A Nanobody at the Acidic Edge of Bacterial Dihydrofolate Reductase

A glutamate beside a patch of greasy strand residues gives this site its character: a binder must offer it a partner for its negative charge while covering the oily surface next door. The target is a bacterial dihydrofolate reductase, the enzyme that reduces dihydrofolate to tetrahydrofolate. The binder is a nanobody, a single antibody domain that reaches its target mainly through three loops. Every structure here is computed, and every change in binding is a model's judgment of a predicted interface, not a measurement.

Target sequence: MILSLIVAMTPSGLIGRDNQIPWHLRRDLRRFRRLTVGKPIIMGRKTFESIGRPLPKRPNIVLTRQAEFTAVAEDGHLHIAHSPAEALALAQAHLDETGEVFVIGGTAVYRAFLPQADRIYLTLVEADMAGDTYFPELIKLDTAVWREHERQSHPPDPQNPYPHHFITYHRHP
Starting binder sequence: QVQLVESGGGLVQAEGSLRLSCLVSGDIFPLSLLGWYRQAPGKQREFVARILFADSARYADSVRGRFTISKDNSKKTLYLQMGSLQPEDTAVYYCRLISFRSYWGQGTQVTVSS

In silico complex, binder last:
């Protein structure tokens, strides 16, 4: 199993505002789909509710402490976990040939899995804005533990109004 | 915890050049956004330039082509090379660091005489 975080944030660590991503970057949405299709995704309840339905073509795992939370996908691609360990066990049962599972947010779920993550897929959005949901731990990422594996920089364009950078970190062996 | 100290300001004639420096004391993280802002007397503080990675600088329209922002991570120093200076470039110039907190320097005066 390869445990990966996938996150978009500003240099200040902003990841959300009013239960939404405060920017729209078409290139980032296509990258997200390309990386996660066919692979298990782990998310918190608020992130699931913000999306509104299970993401298609991949196993969805919702991590929640609410015992009464129920949701059903007709194709059986929605799973509920009540602990990080249960979420990983569900992900293990649904791995594709790559063995990769993605944590897609929010802050509490990122924090729960960061200590054991193998990879981080970061979209750094050059925006100077305020919001209500932050994940500053990636700003302070320990370079003795994490190595930058790849970086692609993109200028703004009509479908992507902010400069943005795709940065992949791998945990050192 | 983080402090920013600007230097290199002064009096210069129009069409002249000046190089500003900003020394950062404290931790700079690889994803920190660094920039220059300026405030002319009686005006609001305005954006001049910012840099995230060495190859990703952005400029205000009024300075594009005349100013160059750069940084040296080993010296923890941000630079602004200012060329073709005009009297309207007269202002106090501020260094800014945006990370999980935002920090400002105290500013350095640039005065461009005709």
């Amino acid at each position: 199993m390869i445990l990966s975080l996938i996150v978009a944030m500003t240099p200040s660590g902003l990841i959300g505002r009013d239960n939404q991503i405060p920017w729209h970057l078409r290139r980032d949405l296509r990258r997200f789909r390309r990386l996660t299709v066919g692979k298990p995704i782990i998310m918190g309840r608020k992130t699931f509710e913000s999306i509104g339905r299970p993401l298609p073509k991949r196993p969805n795992i919702v991590l929640t402490r609410q015992a009464e939370f129920t949701a059903v996908a007709e194709d059986g691609h929605l799973h509920i976990a009540h602990s990080p360990a249960e979420a990983l066990a569900l992900a293990q049962a649904h791995l594709d040939e790559t063995g990769e599972v993605f944590v897609i947010g929010g802050t509490a779920v990122y924090r729960a899995f960061l200590p054991q993550a193998d990879r981080i897929y970061l979209t750094l959005v050059e925006a100077d804005m305020a919001g209500d949901t932050y994940f500053p731990e990636l700003i302070k990422l320990d370079t003795a533990v994490w190595r930058e594996h790849e970086r692609q920089s993109h200028p703004p364009d009509p479908q992507n109004p902010y400069p943005h950078h795709f940065i992949t970190y791998h945990r050192h062996p | 915890q983080v402090q920013l100290v600007e230097s290199g300001g002064g009096l210069v004639q129009a069409e002249g050049s000046l190089r500003l420096s900003c020394l950062v004391s404290g931790d700079i993280f690889p994803l920190s956004l660094l920039g220059w802002y300026r405030q002319a007397p009686g005006k609001q503080r305005e954006f001049v330039a910012r840099i995230l990675f060495a190859d990703s600088a952005r400029y205000a329209d009024s300075v594009r082509g005349r100013f160059t922002i750069s940084k040296d991570n080993s010296k923890k120093t941000l630079y602004l090379q200012m060329g073709s200076l005009q009297p309207e470039d007269t202002a106090v110039y501020y260094c800014r660091l945006i990370s999980f907190r935002s920090y400002w320097g105290q500013g350095t005066q640039v005065t461009v005489s005709s």

Residues are numbered sequentially along each chain, not by an antibody scheme. The glutamate is Glu126 of the target, and in the starting model the binder's Arg50, in the second loop, forms a salt bridge with it. Nearby, the binder's Arg96, in the third loop, pairs with the target's Asp128. The binder's Leu52 and Phe53 cover the strand surface around Leu124, His165 and Ile167, while its Phe29 and Phe100 lie against Ile139 and Lys140 on a target helix. The binder's Leu33 meets Pro11, and its Arg58 rests on Pro156 and Pro163. Each trial below changes the parent sequence, meaning the best design so far.

The first trial makes two mutations in the second loop, L52I and F53L. The predicted direction for binding is upward, by a plain margin. Ile52 keeps its contacts with the target's Leu124 and Glu126 but gives up His165. Leu53 still covers Arg151, His165 and Ile167, adds Leu124, and makes a backbone hydrogen bond to Arg151. A smaller aliphatic side chain probably suits this mixed surface, though the two mutations are not separated. Both are carried forward.

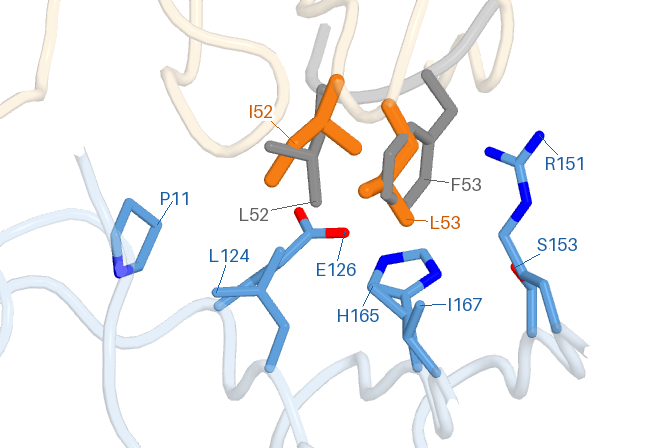
Binder mutations L52I and F53L near the target's Leu124, Arg151, His165 and Ile167, with old side chains gray, new ones orange and target residues blue. In every panel, a dashed line is a polar contact in that particular model; the description keeps to bonds found in a majority of the models.

The next variant carries I52K and R58H, also in the second loop. The computed verdict is strongly destabilizing for binding, and the parent sequence stays. Before the change, Ile52 packs against Leu124 and Glu126, and Arg58 against Pro163. Afterward the model offers no dependable placement for either residue, so new contacts cannot be read. Lysine could in principle attract Glu126, but its charge is probably a poor match for Leu124. The share owed to R58H is unknown.

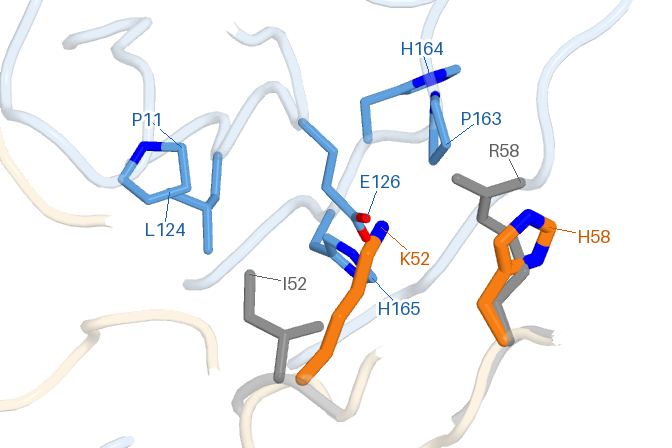
Binder mutations I52K and R58H, laid onto the earlier design's pose, near the target's Leu124, Glu126 and Pro163.

In the third loop, a binder with I98T and S99R is predicted to be a much weaker hit than the parent sequence, which is kept. Ile98 has been packing on the target's Pro11, and Ser99 lightly touching Pro11, Ser12 and Ile139. The variant's interface is not modelled with confidence. One likely reason is size: arginine is far bulkier than the serine it replaces. The pair cannot show whether losing the oily Ile98 also matters.

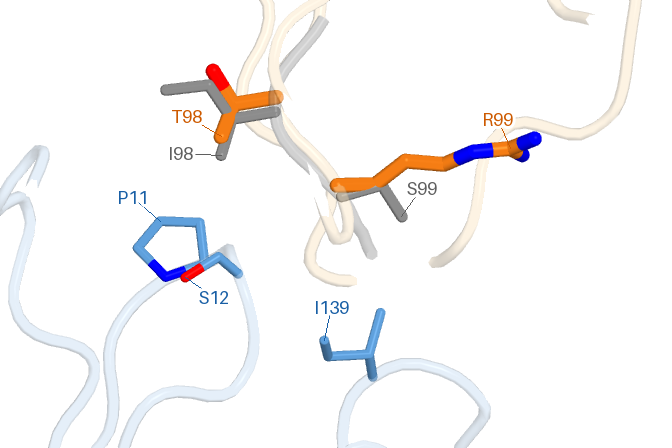
Binder mutations I98T and S99R near the target's Pro11, Ser12 and Ile139.

Swap in L53Y, A54S and I98V together, and the binder ends up, by prediction, far weaker; none is kept. Leu53 loses its packing on Leu124, His165 and Ile167, and Tyr53 turns to Glu148 instead, packing on it and hydrogen bonding to it, while the backbone bond to Arg151 survives. The binder's Asp55 also loses a salt bridge with Arg151. Position 54 has no steady target contact in either version, and Val98 still packs on Pro11, adding Ser12. The lost strand packing at position 53 is a plausible cause, but the trial does not isolate it.

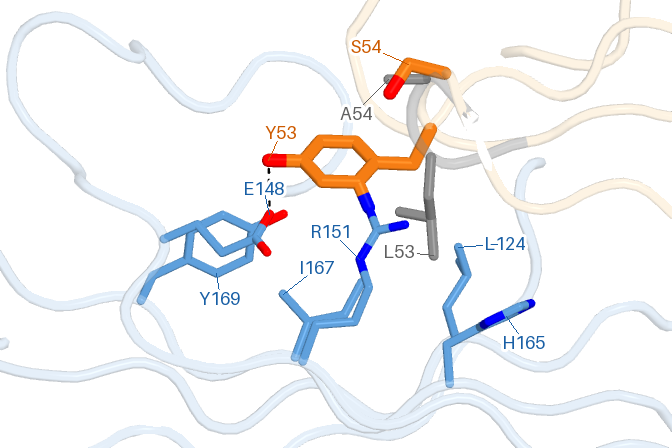
Binder mutations L53Y and A54S near the target's Leu124, Glu148, Arg151, His165 and Ile167.

Now it is L33V, in the first loop, and R58S, in the second, that are being evaluated, and the resulting binder is predicted to be looser than the parent sequence, which remains in place. Val33 still packs on Pro11. Ser58, however, gives up the contact that Arg58 makes with Pro163 and only grazes Glu126. Serine is probably too short to replace arginine's reach, although the smaller valine may contribute too.

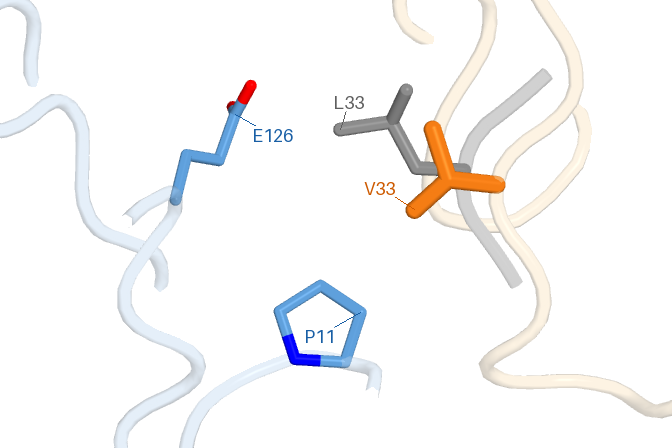
Binder mutation L33V near the target's Pro11 and Glu126.

With A57T in the second loop and F100M and S102D in the third, predicted binding moves upward, again by a plain margin. Met100 holds the same target residues as Phe100: Pro136, Ile139 and Lys140. Positions 57 and 102 have no steady target contact before or after, and Leu53 loses its backbone bond to Arg151. The contacts therefore do not explain the gain, nor say which mutation brings it. All three join the parent sequence.

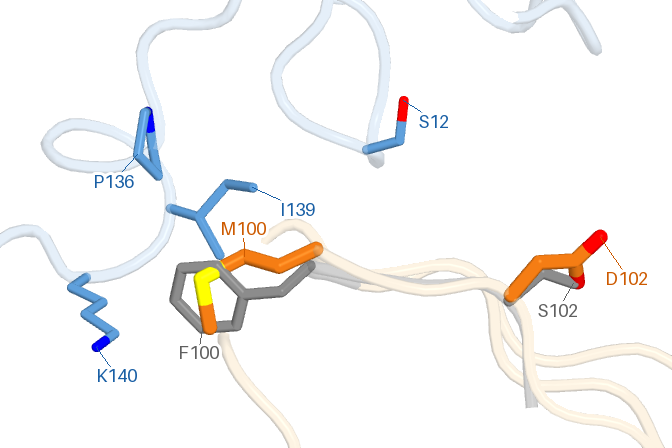
Binder mutations F100M and S102D near the target's Ser12, Pro136, Ile139 and Lys140.

The next variant has one change, S99L, in the third loop. Its computed verdict is strongly destabilizing for binding, and serine is retained. Ser99 makes only light contact with Pro11, Ser12 and Ile139, whereas Leu99 packs firmly on Ile139. In exchange, the binder's Met100 loses its own contact with Ile139. The larger side chain seems to displace a useful neighbor, so an added oily contact is no net gain here.

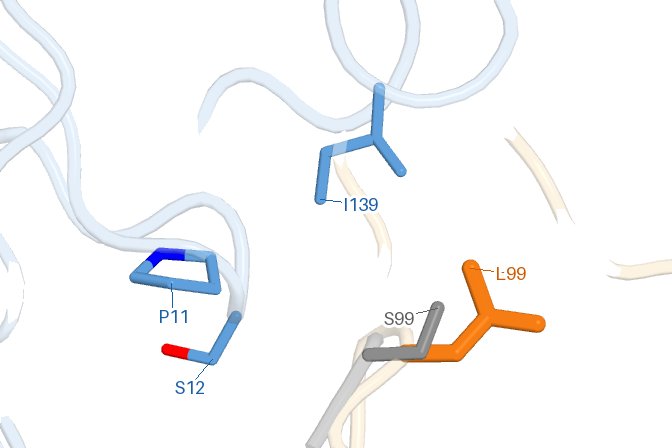
Binder mutation S99L near the target's Pro11, Ser12 and Ile139.

A binder with S56N, a single mutation in the second loop, is predicted to be a stronger hit than the parent sequence, by a plain margin. Ser56 lightly touches the target's His165; Asn56 touches Ser153 as well. Elsewhere, Leu31 gains packing on Leu124, and Leu53 recovers its backbone bond to Arg151. A slightly longer polar side chain probably suits this polar edge. Asn56 is carried forward.

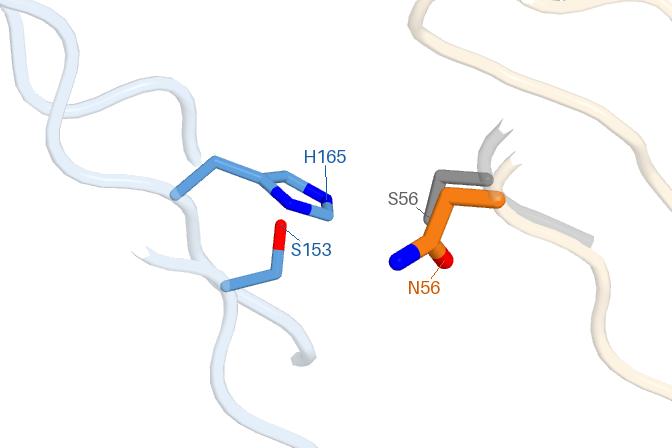
Binder mutation S56N near the target's Ser153 and His165.

Swap in R50Y and R96N, and the binder is expected to end up far weaker, so both arginines stay. Arg50 pairs with Glu126 through a salt bridge; Tyr50 still packs on that residue and hydrogen bonds to it, but carries no positive charge. Asn96 loses the salt bridge to Asp128 and finds no steady replacement. Leu31 also loses Leu124, and Leu33 loses Glu126. Losing two positive charges opposite two acids is a likely reason, though the two losses are not separated.

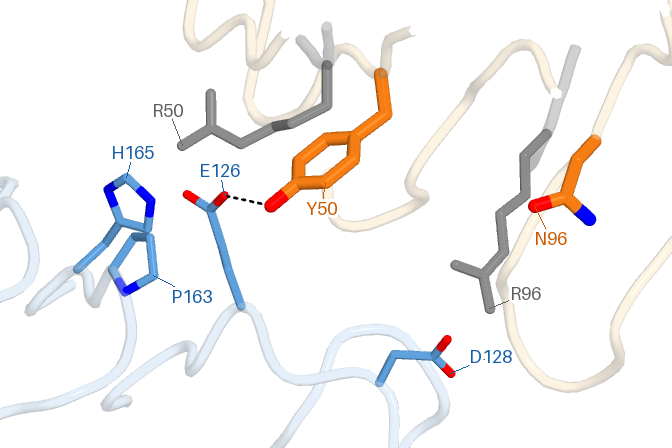
Binder mutations R50Y and R96N near the target's Glu126, Asp128, Pro163 and His165.

Here L31P, in the first loop, and S99D, in the third, are evaluated together, and the resulting binder is predicted to be a much looser one. The parent sequence is unchanged. Leu31 packs on the target's Leu122 and Leu124, while Ser99 touches Pro11, Ser12 and Ile139 lightly. No trustworthy arrangement is modelled for the variant. Proline's rigid ring may disturb the first loop, but S99D could be equally responsible.

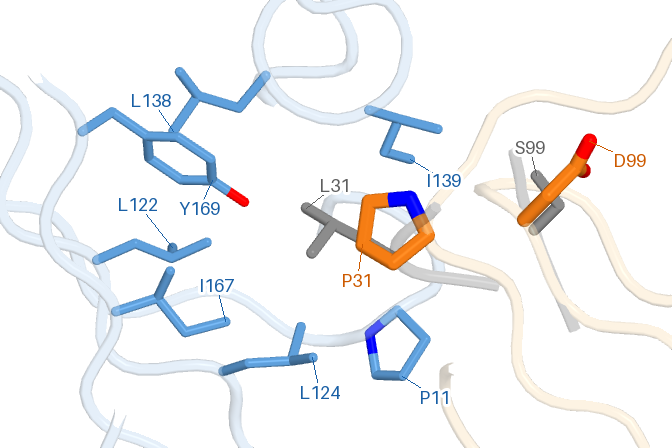
Binder mutations L31P and S99D, laid onto the earlier design's pose, near the target's Pro11, Leu122, Leu124 and Ile139.

For R50Y with S99H, the predicted direction is downward, and by a large margin; neither is kept. Tyr50 again replaces the salt bridge to Glu126 with a hydrogen bond and packing, and again Leu31 loses Leu124 and Leu33 loses Glu126. His99 keeps light contacts with Pro11, Ser12 and Ile139 and adds Gly13. The missing charge at position 50 is a reasonable suspect, but the bulkier residue at position 99 may share the blame.

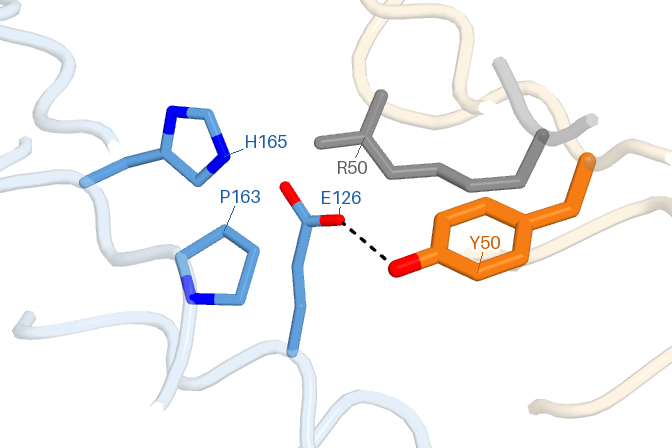
Binder mutation R50Y near the target's Glu126, Pro163 and His165.

Another variant combines I52G, L53Y and R58K, all in the second loop. The model's verdict is destabilizing for binding, and the parent sequence stands. Gly52 merely brushes Glu126, having lost Leu124. Tyr53 keeps its strand contacts and gains hydrogen bonds to Glu148 and Arg151, with a backbone bond to Glu126. Lys58 loses Pro156 and Pro163, and Arg50 loses Glu126 altogether. Glycine has no side chain to fill the space isoleucine leaves, which probably hurts, but three mutations are mixed here.

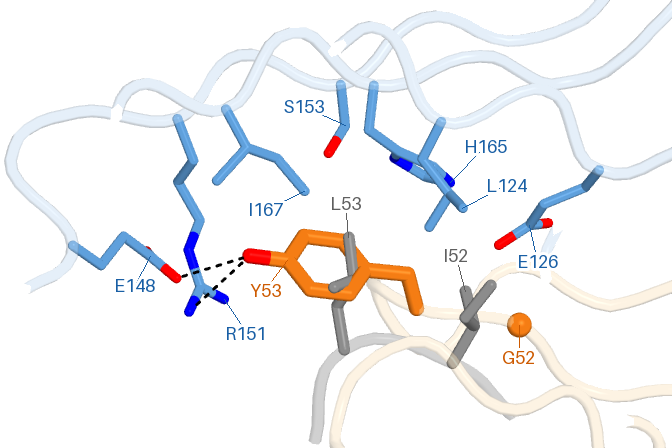
Binder mutations I52G and L53Y near the target's Leu124, Glu126, Glu148, Arg151 and His165.

A binder with F29I, a lone change in the first loop, is predicted to be a weaker hit than the parent sequence, so phenylalanine remains. Phe29 packs on both Ile139 and Lys140; Ile29 keeps only Ile139. The binder's Ile98 also loses Pro11 and Ser12. The broad aromatic ring probably covers this helix better than the smaller aliphatic group.

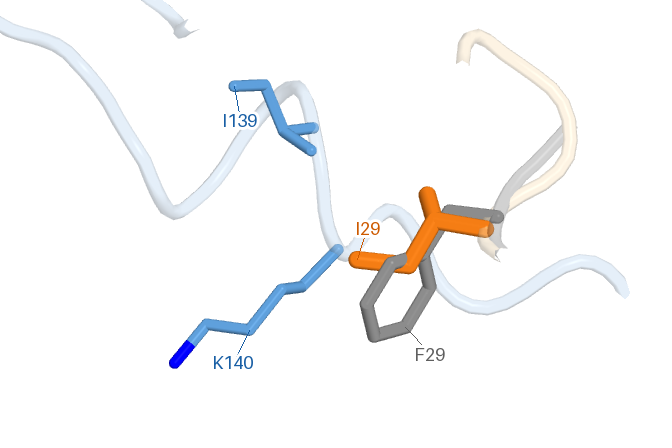
Binder mutation F29I near the target's Ile139 and Lys140.

Swap in F29G, I52G and R58L, and the binder ends up weaker by prediction; none is adopted. Gly29 and Leu58 have no steady target contact, and Gly52 only brushes Glu126. Arg50 loses its salt bridge with Glu126. New hydrogen bonds appear, from Tyr37 to Asp128, from Asn56 to Glu126 and from the backbone of Leu53 to Glu126, yet they do not make up the predicted deficit. Lost side-chain bulk is the likely common thread.

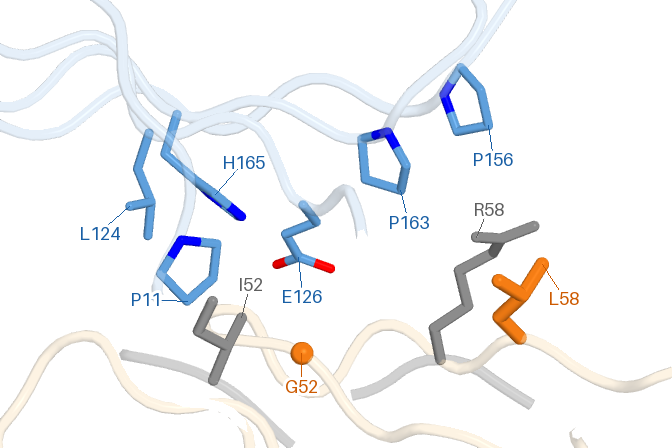
Binder mutations I52G and R58L near the target's Leu124, Glu126, Pro156 and Pro163.

It is L31Y, in the first loop, and R50D, in the second, that come next, and the resulting binder is predicted to be far looser than the parent sequence, which is retained. Leu31 has packed on Leu122 and Leu124, and Arg50 has paired with Glu126. The variant's contacts are not modelled reliably. Aspartate would set a negative charge against a negative charge, a likely source of repulsion, while the effect of Tyr31 remains unresolved.

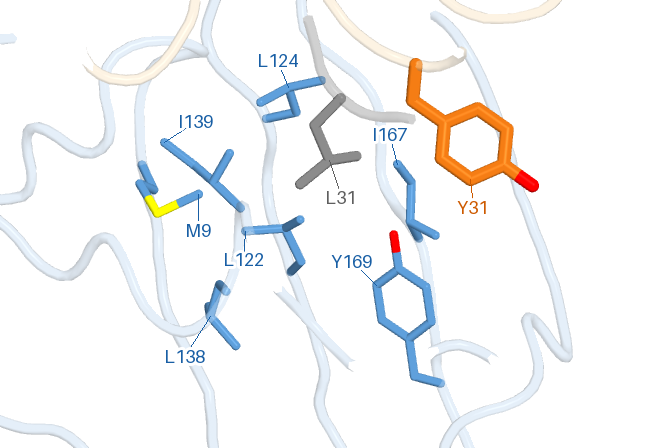
Binder mutation L31Y, laid onto the earlier design's pose, near the target's Leu122, Leu124 and Ile139.

For L33A, R50K and I52R, the predicted direction is steeply downward, and the parent sequence stays. Leu33 packs on Pro11 and Glu126, Arg50 pairs with Glu126, and Ile52 covers Leu124 and Glu126. No clear interface emerges for the variant. Lys50 keeps its positive charge, so charge loss at that position cannot be the explanation. Placing charged Arg52 against Leu124 and trimming Leu33 to alanine are both plausible faults.

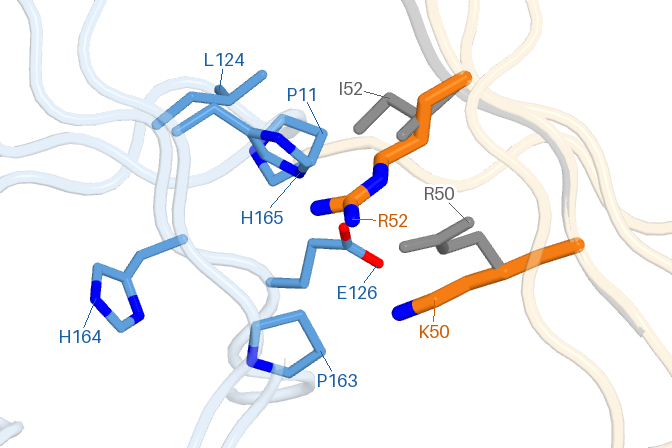
Binder mutations R50K and I52R, laid onto the earlier design's pose, near the target's Pro11, Leu124 and Glu126.

The next variant joins I52H and N56H in the second loop with R96N in the third. Its computed verdict is strongly destabilizing for binding, and all three are set aside. The parent's Ile52 packs on Leu124 and Glu126, Asn56 touches Ser153 and His165, and Arg96 pairs with Asp128. The replacements have no dependable placement. Losing the positive charge opposite Asp128 probably costs something, but its share cannot be told.

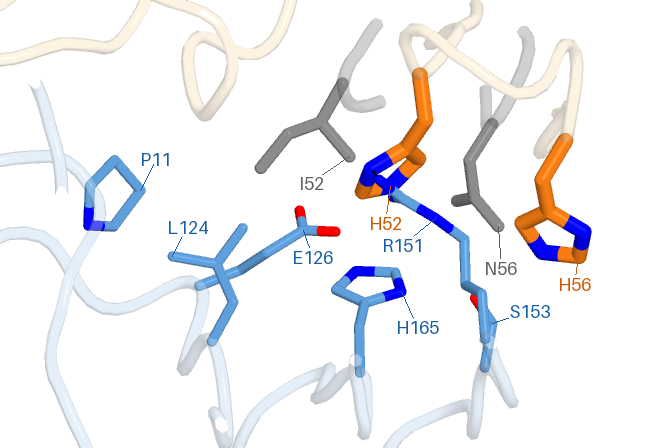
Binder mutations I52H and N56H near the target's Leu124, Glu126, Ser153 and His165.

A binder with I98V alone, in the third loop, is predicted to be a comparable hit to the parent sequence. Ile98 packs on Pro11 and Ser12, and Val98 packs on the same two residues. Both are branched, oily side chains, so a small difference in size appears to matter little. With no predicted gain, isoleucine is kept.

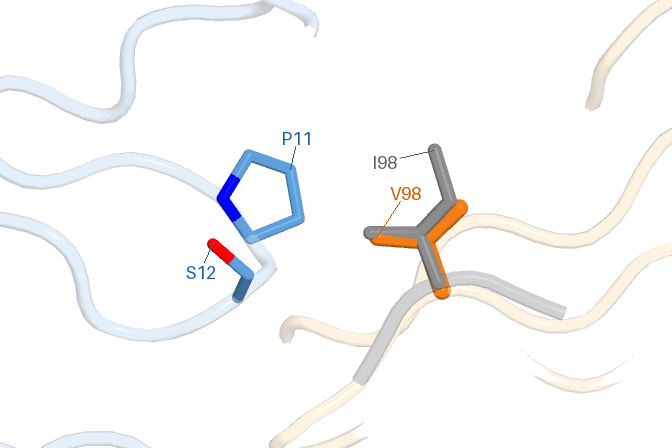
Binder mutation I98V near the target's Pro11 and Ser12.

The best design overall is therefore the one reached with S56N. It carries L52I, F53L, S56N, A57T, F100M and S102D, and is predicted to bind far better than the starting binder.

Final binder sequence: QVQLVESGGGLVQAEGSLRLSCLVSGDIFPLSLLGWYRQAPGKQREFVARIILADNTRYADSVRGRFTISKDNSKKTLYLQMGSLQPEDTAVYYCRLISMRDYWGQGTQVTVSS

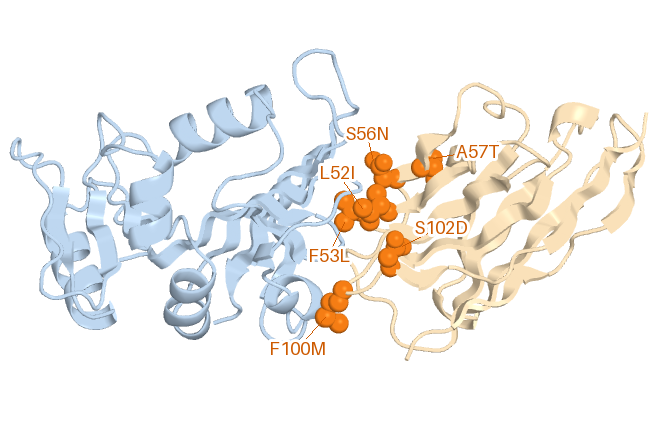
The whole final complex, with the target pale blue, the binder pale orange and the side chains that differ from the start shown as orange spheres.

What the predictions favor is a binder that answers both halves of this site. Opposite the acids, they favor arginine at position 50 for Glu126 and at position 96 for Asp128. Every replacement tried at either position does much worse, though always alongside other mutations, and lysine at position 50 fares no better in its one mixed trial.

Over the strands, they favor compact aliphatic side chains: isoleucine at position 52 and leucine at positions 31 and 53. Charged residues, histidine or glycine at position 52, and tyrosine at position 53, appear only in combinations that lose. Leucine also remains the choice at position 33, beside Pro11, with valine and alanine tried only in company. Against the helix, phenylalanine at position 29 is better supported, since isoleucine alone is predicted to be worse. Methionine at position 100 keeps the helix contacts, but its own contribution is not isolated.

Around the edges, asparagine at position 56 has support from a trial of its own. Position 99 calls for small serine: leucine alone is strongly disfavored there, and arginine, aspartate and histidine all appear in losing combinations. Position 98 accepts isoleucine or valine about equally. Arginine at position 58 keeps its contacts with the prolines, and no replacement tried there belongs to a winning design, though none is tested alone. The things to avoid, then, are lost positive charge facing the acids, charge or missing bulk over Leu124, and added bulk at position 99.